# A nanobody on the helical face of immunity protein 51

The surface covered by this nanobody was largely helical, with aromatic side chains and prolines set among charged and polar groups. It belonged to immunity protein 51 of a polymorphic toxin system from Acidipropionibacterium. All structures here were modelled, and every verdict on binding was a prediction drawn from them rather than a measurement.

Target sequence, possibly one domain of the protein: MTEPITVIDFDGGSSVNFDAGTHPADTAVRAAGHEPNGYFWEGLVQYAFPGAEALEMDSEADMFSATGDRAVLEKLAPWLDALLADPDRVSALISQADSDGVEFDD

Starting nanobody: QVQLVESGGGLVQPGGSLRLSCAASGFTFSLRIMNWVRQPPGKGLEWVSAIDSLLSYTYYADSVEGRFTIIRDNDKKMVYLQMTSLKTEDTAVYYCARVKLALDFRNAGFIKPEGQGTQVTVSS

In silico complex, binder last:
């Protein structure tokens, strides 16, 4: 069981971060032919989270990282918790993204 | 084939209320961010509201915040826009739309209406 994703405050801003490769939904990502790394999750957030345009993504292979408006991040954190715990939803979203012509940088 | 069918528009006095409906088919409705956009007379499309597919978070343009409510019903594949405190400035053709990319959800230039829309006229 992983800890809930939270908004982290720092000098100059706020961020949401999580370690890649440790979540139930990873199995769906790998089954779809992708790597569940920070870059993959950036792509899925940009595809599916309506607040994504207000965020600056700064992920790495082993970590998702987004900075931006605290109010948007407060919505993002529980949205990510729900998504990362739901392999079936992630599988369905990847299929939909493929049919929309979305490519992931994983 | 994707279909979005808007209804519920009409003529209403300032301060009045209307509820718009959008019947969706031909795509996986429960996975899509759904929008309302509108086209005022002689103007381009402007974004009105959106509803998220995962947690049903709602988003509103500043001009309608507090007056309009977006609602989705995944079982019926319906999106609604409950409008109250209507103003003459709300006069427009209203469209529901699905969003392909969340980064574009508030940018009406990237939202392509797929239905014929429903006319809302707010007039004394």
């Amino acid at each position: 069981m992983t800890e809930p994703i939270t908004v982290i405050d720092f000098d100059g801003g706020s961020s949401v971060n999580f370690d890649a490769g440790t979540h139930p939904a990873d199995t769906a990502v790998r089954a779809a032919g992708h790597e569940p790394n920070g870059y993959f999750w950036e792509g899925l957030v940009q595809y599916a989270f309506p607040g994504a345009e207000a965020l600056e993504m700064d992920s790495e292979a082993d970590m998702f990282s987004a900075t931006g408006d605290r109010a948007v991040l407060e919505k993002l954190a529980p949205w990510l918790d729900a998504l990362l715990a739901d392999p079936d939803r992630v599988s369905a979203l990847i299929s939909q993204a493929d049919s929309d012509g979305v490519e992931f940088d994983d | 084939q994707v279909q979005l069918v808007e209804s519920g528009g009409g003529l209403v006095q300032p301060g009045g209320s209307l509820r718009l409906s959008c019947a969706a088919s031909g795509f996986t409705f429960s996975l899509r961010i759904m929008n309302w956009v509108r086209q005022p007379p002689g103007k381009g499309l402007e974004w009105v509201s959106a509803i998220d597919s995962l947690l049903s978070y709602t988003y509103y343009a500043d001009s309608v915040e507090g007056r309009f409510t977006i609602i989705r019903d995944n079982d019926k594949k319906m999106v609604y826009l409950q409008m109250t405190s209507l103003k003459t400035e709300d006069t427009a053709v209203y469209y529901c739309a699905r969003v392909k990319l969340a980064l574009d959800f508030r940018n009406a230039g990237f939202i392509k209406p797929e239905g014929q829309g429903t006319q809302v006229t707010v007039s004394s």

Numbering ran sequentially along each chain, not by an antibody scheme. Of the nanobody's three binding loops, CDR1 lay along the target helix from Arg89 to Asp100, CDR2 covered the region around target Trp79, and CDR3 met target Gln46 to Glu53. All three reached target Pro50. Each candidate carried mutations in the nanobody, and was both built from and compared with the best design so far.

## The patch around target Pro50 and Trp79

The first candidate combined I33N and Y57W. Binder Ile33 had rested on target Pro50, while binder Tyr57 had touched target Phe49, Lys75 and Trp79 and hydrogen-bonded to the Lys75 backbone. The pair was predicted to improve binding and was carried forward. Asn33 stayed on Pro50 and added a hydrogen bond to the backbone of target Ala48. Trp57 kept the bond to Lys75 and traded Phe49 for target Pro78. Elsewhere, binder Tyr59 reached target Gly51, and binder Ala102 lost its contacts with target Tyr47, Ala48 and Phe49. The new polar bond, the broader ring or both may have outweighed that loss.

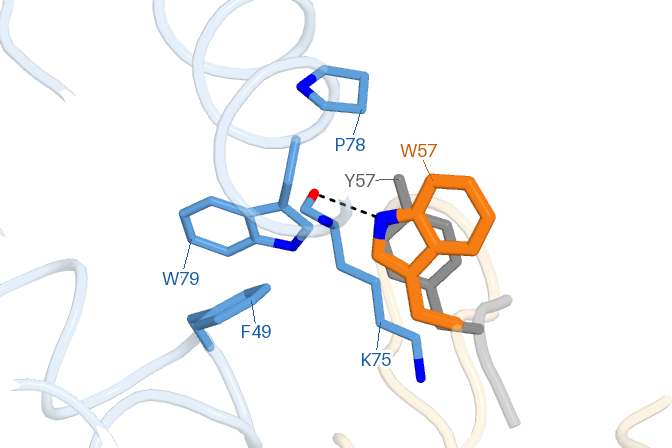
Y57W is shown with the old side chain gray, the new one orange, and target Phe49, Lys75, Pro78 and Trp79 blue. Dashes in these pictures mark polar contacts in a single prediction; some don't hold up in repeat predictions, and the text doesn't count them.

L54G changed a leucine that had nestled among target Trp79, Ala82, Leu83 and Arg89. It was predicted to impair binding severely and was dropped. The model found no reliable placement for this nanobody. Glycine has no side chain, so it probably left a mostly nonpolar patch uncovered while making the loop more flexible.

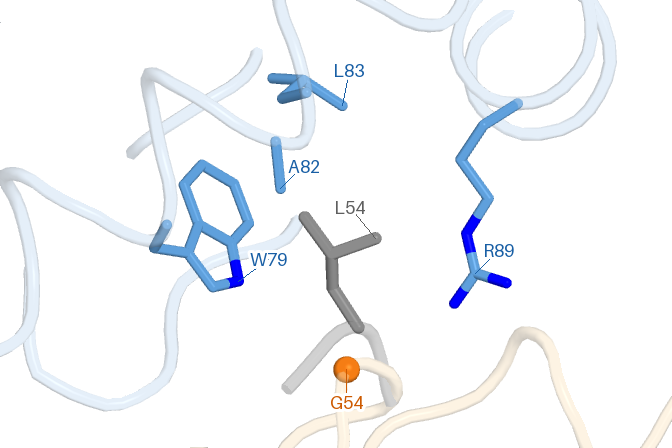
L54G is overlaid on the earlier pose, beside target Trp79, Ala82, Leu83 and Arg89.

Next came D52R, at an aspartate that lay against target Pro50 and hydrogen-bonded to target Trp79. Predicted binding was greatly impaired, and Asp52 stayed. No dependable complex emerged, but chemistry suggested a cause: aspartate can accept a hydrogen bond from the tryptophan ring NH, whereas arginine is a donor and needs much more room.

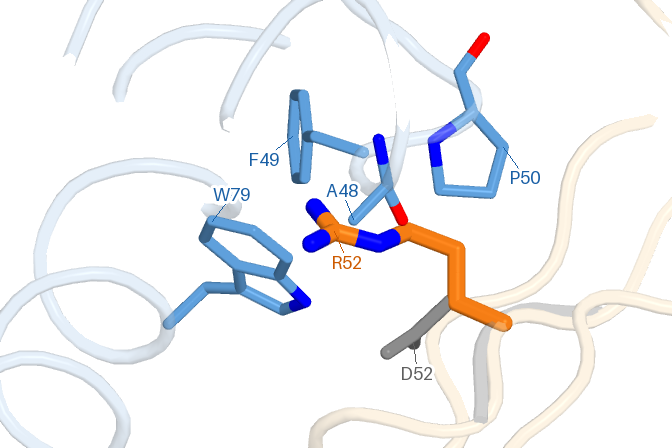
D52R is superimposed on the earlier pose, with target Ala48, Phe49, Pro50 and Trp79.

## The helix bearing target Arg89, and its surroundings

L31K and R32K were made together. Binder Leu31 had touched target Arg89 and Ala92, with its backbone bonded to target Gln96. Binder Arg32 had lain along Gln96, hydrogen-bonded to it and formed a salt bridge with target Asp100. The two lysines were predicted to impair binding sharply and were not kept. Their contacts could not be assigned with confidence. A charge at position 31 may have been costly to bury, and lysine at 32 may have been a poor substitute for arginine's broad hydrogen-bonding group.

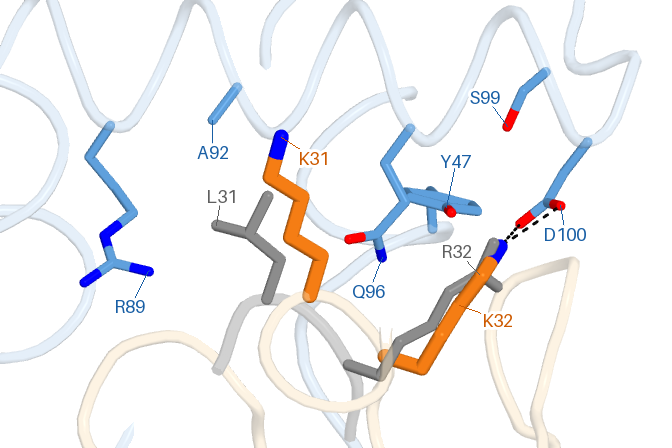
L31K and R32K appear with target residues including Arg89, Ala92, Gln96 and Asp100.

Another candidate introduced S30D, N33D and L103D. The backbone of binder Ser30 had bonded to target Arg89, binder Asn33 had engaged target Ala48 and Pro50, and binder Leu103 had touched target Glu53. The prediction was for heavily impaired binding, so the set was discarded. The model did not settle on a binding mode. Three added carboxylates may have been repelled by this acidic target, although no single one could be blamed.

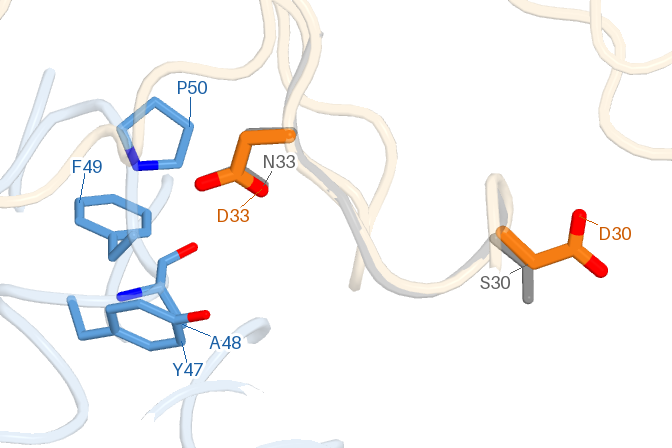
N33D and S30D are laid onto the earlier pose, with target Tyr47, Ala48, Phe49 and Pro50.

D52L with L54W altered both the aspartate bonded to target Trp79 and the leucine lying against target Trp79 and Leu83. This combination was predicted to impair binding greatly, leaving the best design so far unchanged. Its position on the target was uncertain. A leucine side chain cannot accept the aspartate's hydrogen bond, and tryptophan may have been too bulky at position 54.

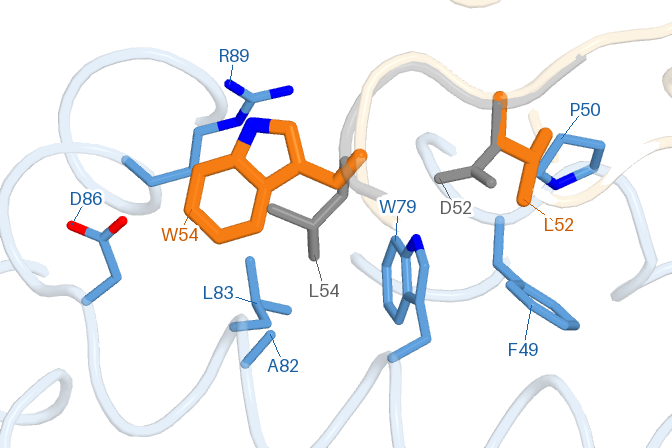
L54W and D52L are overlaid on the earlier pose, near target Pro50, Trp79, Leu83 and Arg89.

S53Y replaced a serine that hydrogen-bonded to target Arg89 through both backbone and side chain. Modelled binding was strongly impaired, and the serine was retained. No trustworthy pose was available, but tyrosine holds its hydroxyl much farther from the backbone, so it plausibly missed the serine's bond and crowded the interface.

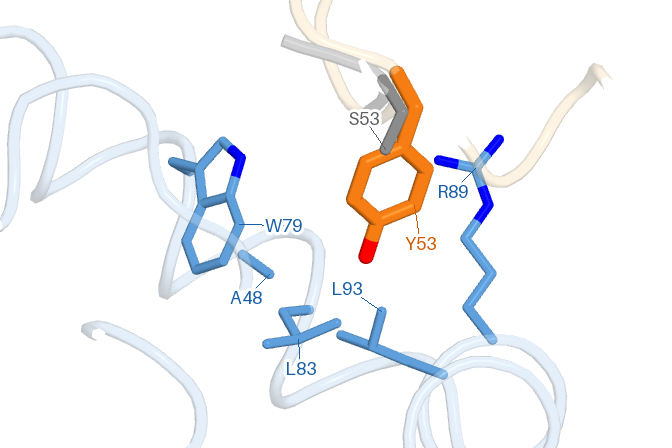
S53Y is drawn with target Ala48, Trp79, Leu83, Arg89 and Leu93.

N33P and L103E followed. The asparagine had bonded to the backbone of target Ala48 and touched target Pro50, and the leucine had leaned on target Glu53. Together they were predicted to impair binding severely and were set aside. Pro33 still met Pro50 but made no hydrogen bond, and Glu103 only grazed Glu53, perhaps because like charges repel. Binder Leu31 gained contact with target Leu93 and Gln96 but lost its backbone bond to Gln96, and binder Arg32 let go of that residue entirely. Proline's restricted backbone may have shifted CDR1.

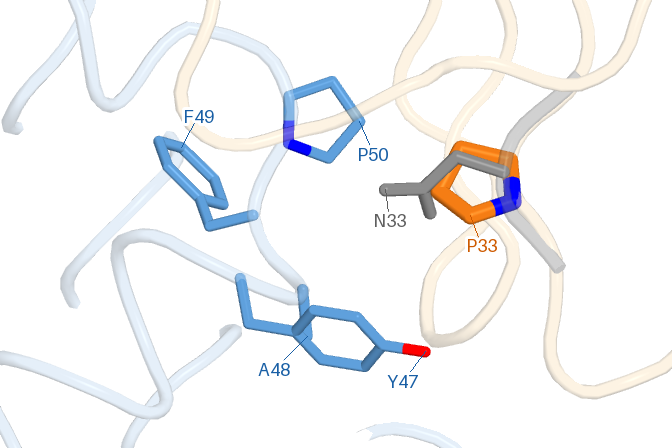
N33P is shown beside target Tyr47, Ala48, Phe49 and Pro50.

S30F, R32Y and Y59S arrived as a group. Binder Ser30 had made its backbone bond to target Arg89, binder Arg32 had held target Gln96 and Asp100, and binder Tyr59 had covered target Pro50, Gly51 and Lys75. A large impairment of binding was predicted, and none was adopted. The nanobody could not be placed reliably. Possible causes included added bulk at 30, the missing charge at 32 and the missing ring at 59.

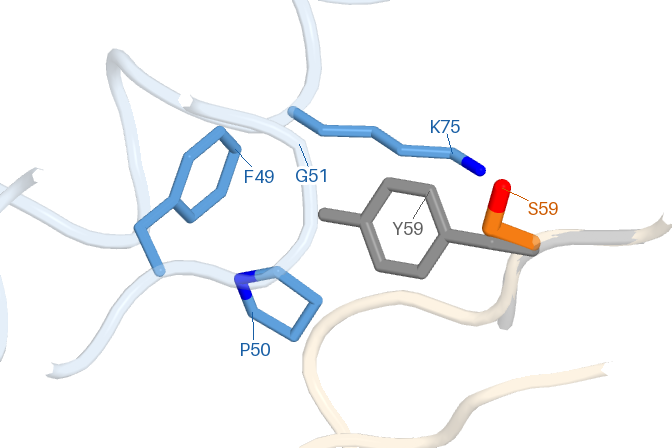
Y59S is superimposed on the earlier pose, with target Phe49, Pro50, Gly51 and Lys75.

## CDR3 and the edge near target Lys75

L101R changed a CDR3 leucine that had no consistent target contact in the best design so far. The mutation was predicted to improve binding and was kept. Arg101 lay against target Val102, binder Leu31 regained target Leu93, and binder Ala102 recovered its backbone bond with target Tyr47 and its contact with target Ala48. The long side chain may have helped seat the loop. Its positive charge may also have suited the acidic target, though it formed no salt bridge.

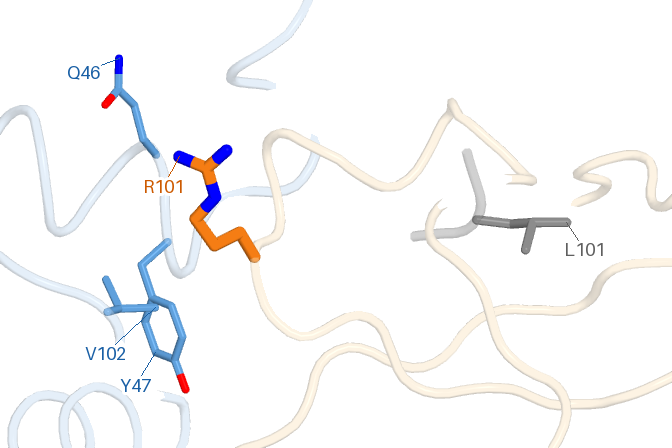
L101R is shown with the old binder laid onto the new pose, near target Gln46, Tyr47 and Val102.

The next candidate paired S30T, at the serine whose backbone bonded to target Arg89, with Y59E, at the ring covering target Pro50, Gly51 and Lys75. It was predicted to impair binding greatly and went no further. Thr30 preserved the backbone bond. Glu59 made a salt bridge with Lys75 but gave up the ring's packing, and binder Trp57 lost its bond to Lys75 and its contacts with target Pro78 and Trp79. The new ion pair apparently could not repay the lost aromatic contacts, although a contribution from S30T could not be excluded.

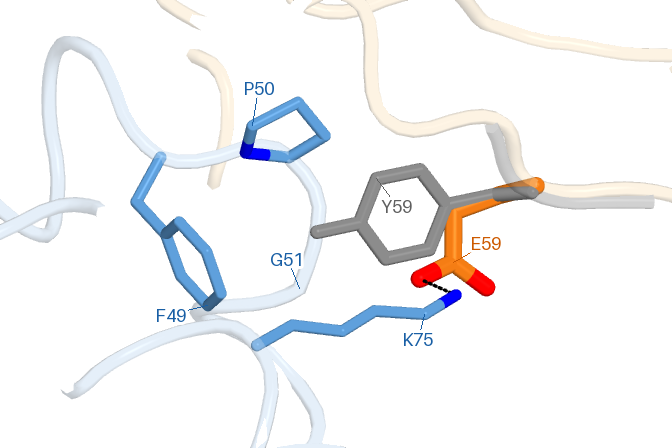
Y59E appears with target Phe49, Pro50, Gly51 and Lys75.

W57K, A102S and F105M were then combined. Binder Trp57 had spanned target Lys75, Pro78 and Trp79. Binder Ala102 had bonded backbone to backbone with target Gln46 and Tyr47 while fitting against target Ala48, Phe49 and Pro50, and binder Phe105 had also touched that proline. Binding was predicted to be far weaker, so all three original residues remained. No convincing pose resulted. Removing two aromatic side chains may have cost nonpolar contact, and a hydroxyl may have fitted poorly in the alanine's place.

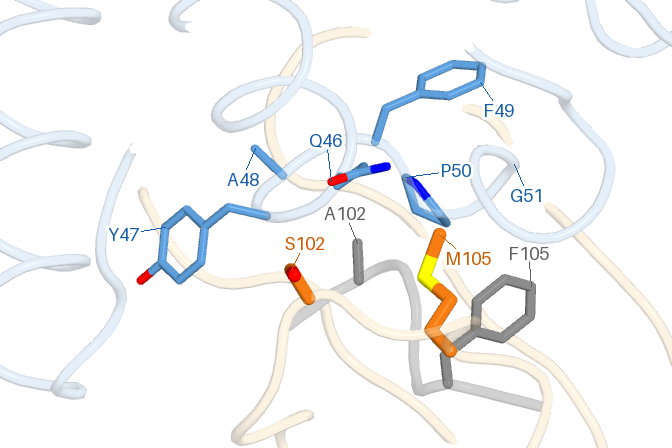
A102S and F105M are overlaid on the earlier pose, along target Gln46 to Gly51.

## Side chains facing target Trp79, Leu83 and Asp100

A further candidate carried N33A, L54V and L103I. The asparagine had engaged target Ala48 and Pro50, and binder Leu54 had touched target Trp79, Ala82, Leu83 and Arg89. Binder Leu103 had by now shared a backbone bond with target Gln46 and touched target Gln46, Ala52 and Glu53. The trio was predicted to improve binding, making this the best design so far. Ala33 merely brushed Pro50, Val54 touched only Trp79 and Leu83, and Ile103 kept everything but Ala52. Binder Ser53 also lost its side-chain bond to Arg89. These sparser contacts did not explain the gain, though smaller or beta-branched side chains may have fitted with less strain.

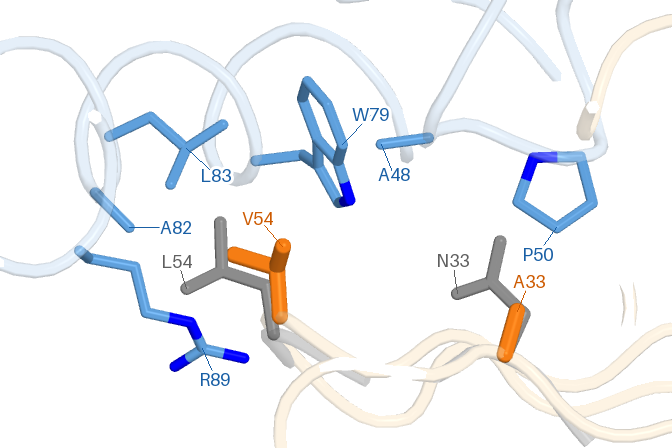
L54V and N33A are drawn with target Ala48, Pro50, Trp79, Ala82, Leu83 and Arg89.

V54L returned leucine to the site where valine met target Trp79 and Leu83. This reversal alone was predicted to impair binding sharply, and valine stayed. Leu54 again reached target Ala82 and Arg89, but binder Trp57 lost contact with Trp79. The longer side chain may have gained its own contacts at a neighbour's expense. The comparison isolated a preference for valine, at least alongside binder Ala33 and Ile103.

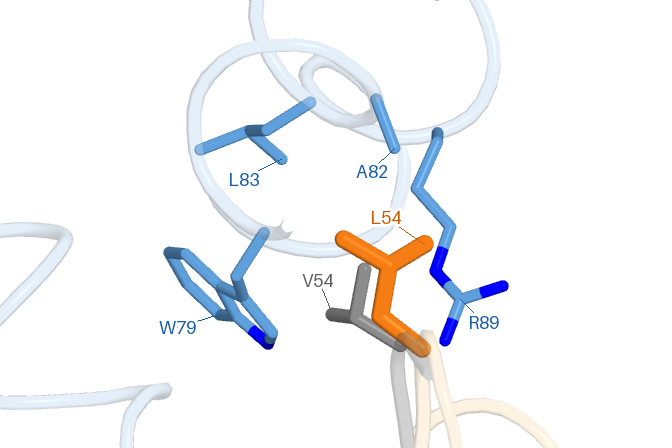
V54L is shown among target Trp79, Ala82, Leu83 and Arg89.

R32Y, now made on its own, replaced the arginine that lay on target Gln96 and paired with target Asp100. The model predicted severely impaired binding, and the arginine was retained. Tyr32 still touched Gln96, but the salt bridge vanished and binder Arg101 parted from target Val102. This suggested that packing alone could not replace the charge pair.

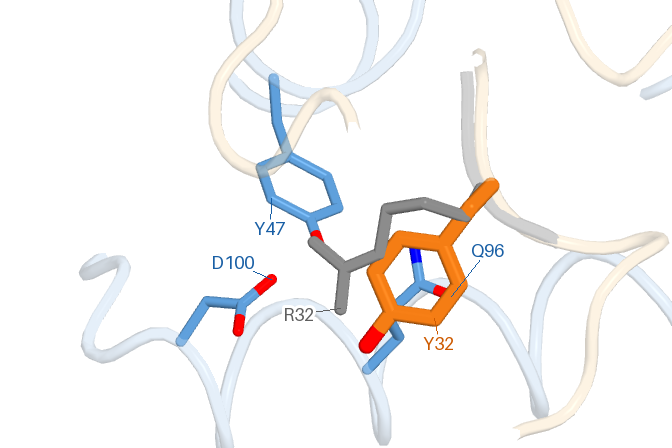
R32Y appears beside target Tyr47, Gln96 and Asp100.

D52Y and V54M changed the aspartate at target Pro50 and Trp79 and the valine at target Trp79 and Leu83. Predicted to impair binding greatly, they were not kept. The arrangement of the complex was unresolved. Both replacements were larger, so crowding was plausible, as was loss of the aspartate's hydrogen bond.

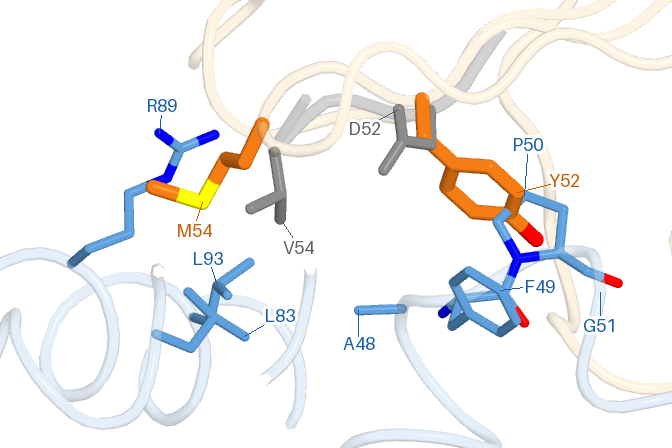
V54M and D52Y are laid onto the earlier pose, near target Phe49, Pro50, Leu83 and Arg89.

## The interface as a whole

The overall best design differed from the start by I33A, L54V, Y57W, L101R and L103I. It was predicted to bind far better than the starting nanobody, and its interface was modelled with confidence.

Final nanobody: QVQLVESGGGLVQPGGSLRLSCAASGFTFSLRAMNWVRQPPGKGLEWVSAIDSVLSWTYYADSVEGRFTIIRDNDKKMVYLQMTSLKTEDTAVYYCARVKRAIDFRNAGFIKPEGQGTQVTVSS

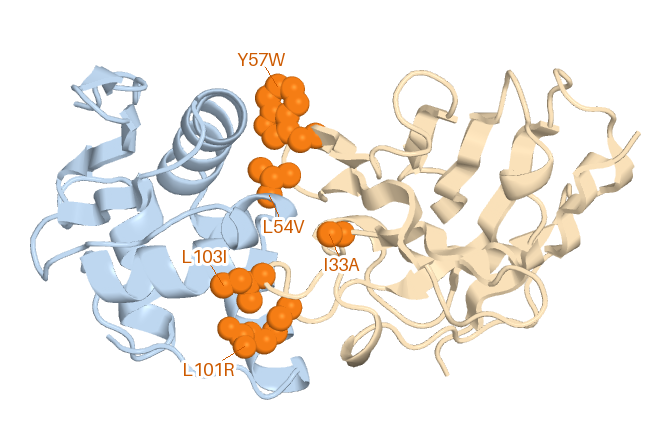
The final complex is shown with the target pale blue, the binder pale orange and the side chains that differ from the start as orange spheres.

Around target Trp79, the predictions favored a small hydrogen-bond acceptor at binder position 52, a small residue at 53 and a compact nonpolar one at 54, supplied by Asp52, Ser53 and Val54. They also favored binder Arg32 opposite target Asp100. Single mutations supported each of these preferences, as well as a long, basic side chain at binder position 101.

Less directly, the combined mutations pointed to aromatic rings at binder positions 57 and 59, covering target Lys75, Trp79 and Pro50. They also pointed to a small neutral residue at binder position 33, and to nonpolar Ala102 and Ile103 where CDR3 paired with the backbone of target Gln46 and Tyr47. The predictions disfavored bulk at binder positions 52 to 54, glycine at 54, loss of Arg32, and combinations that added acidic residues or stripped aromatic rings from the interface.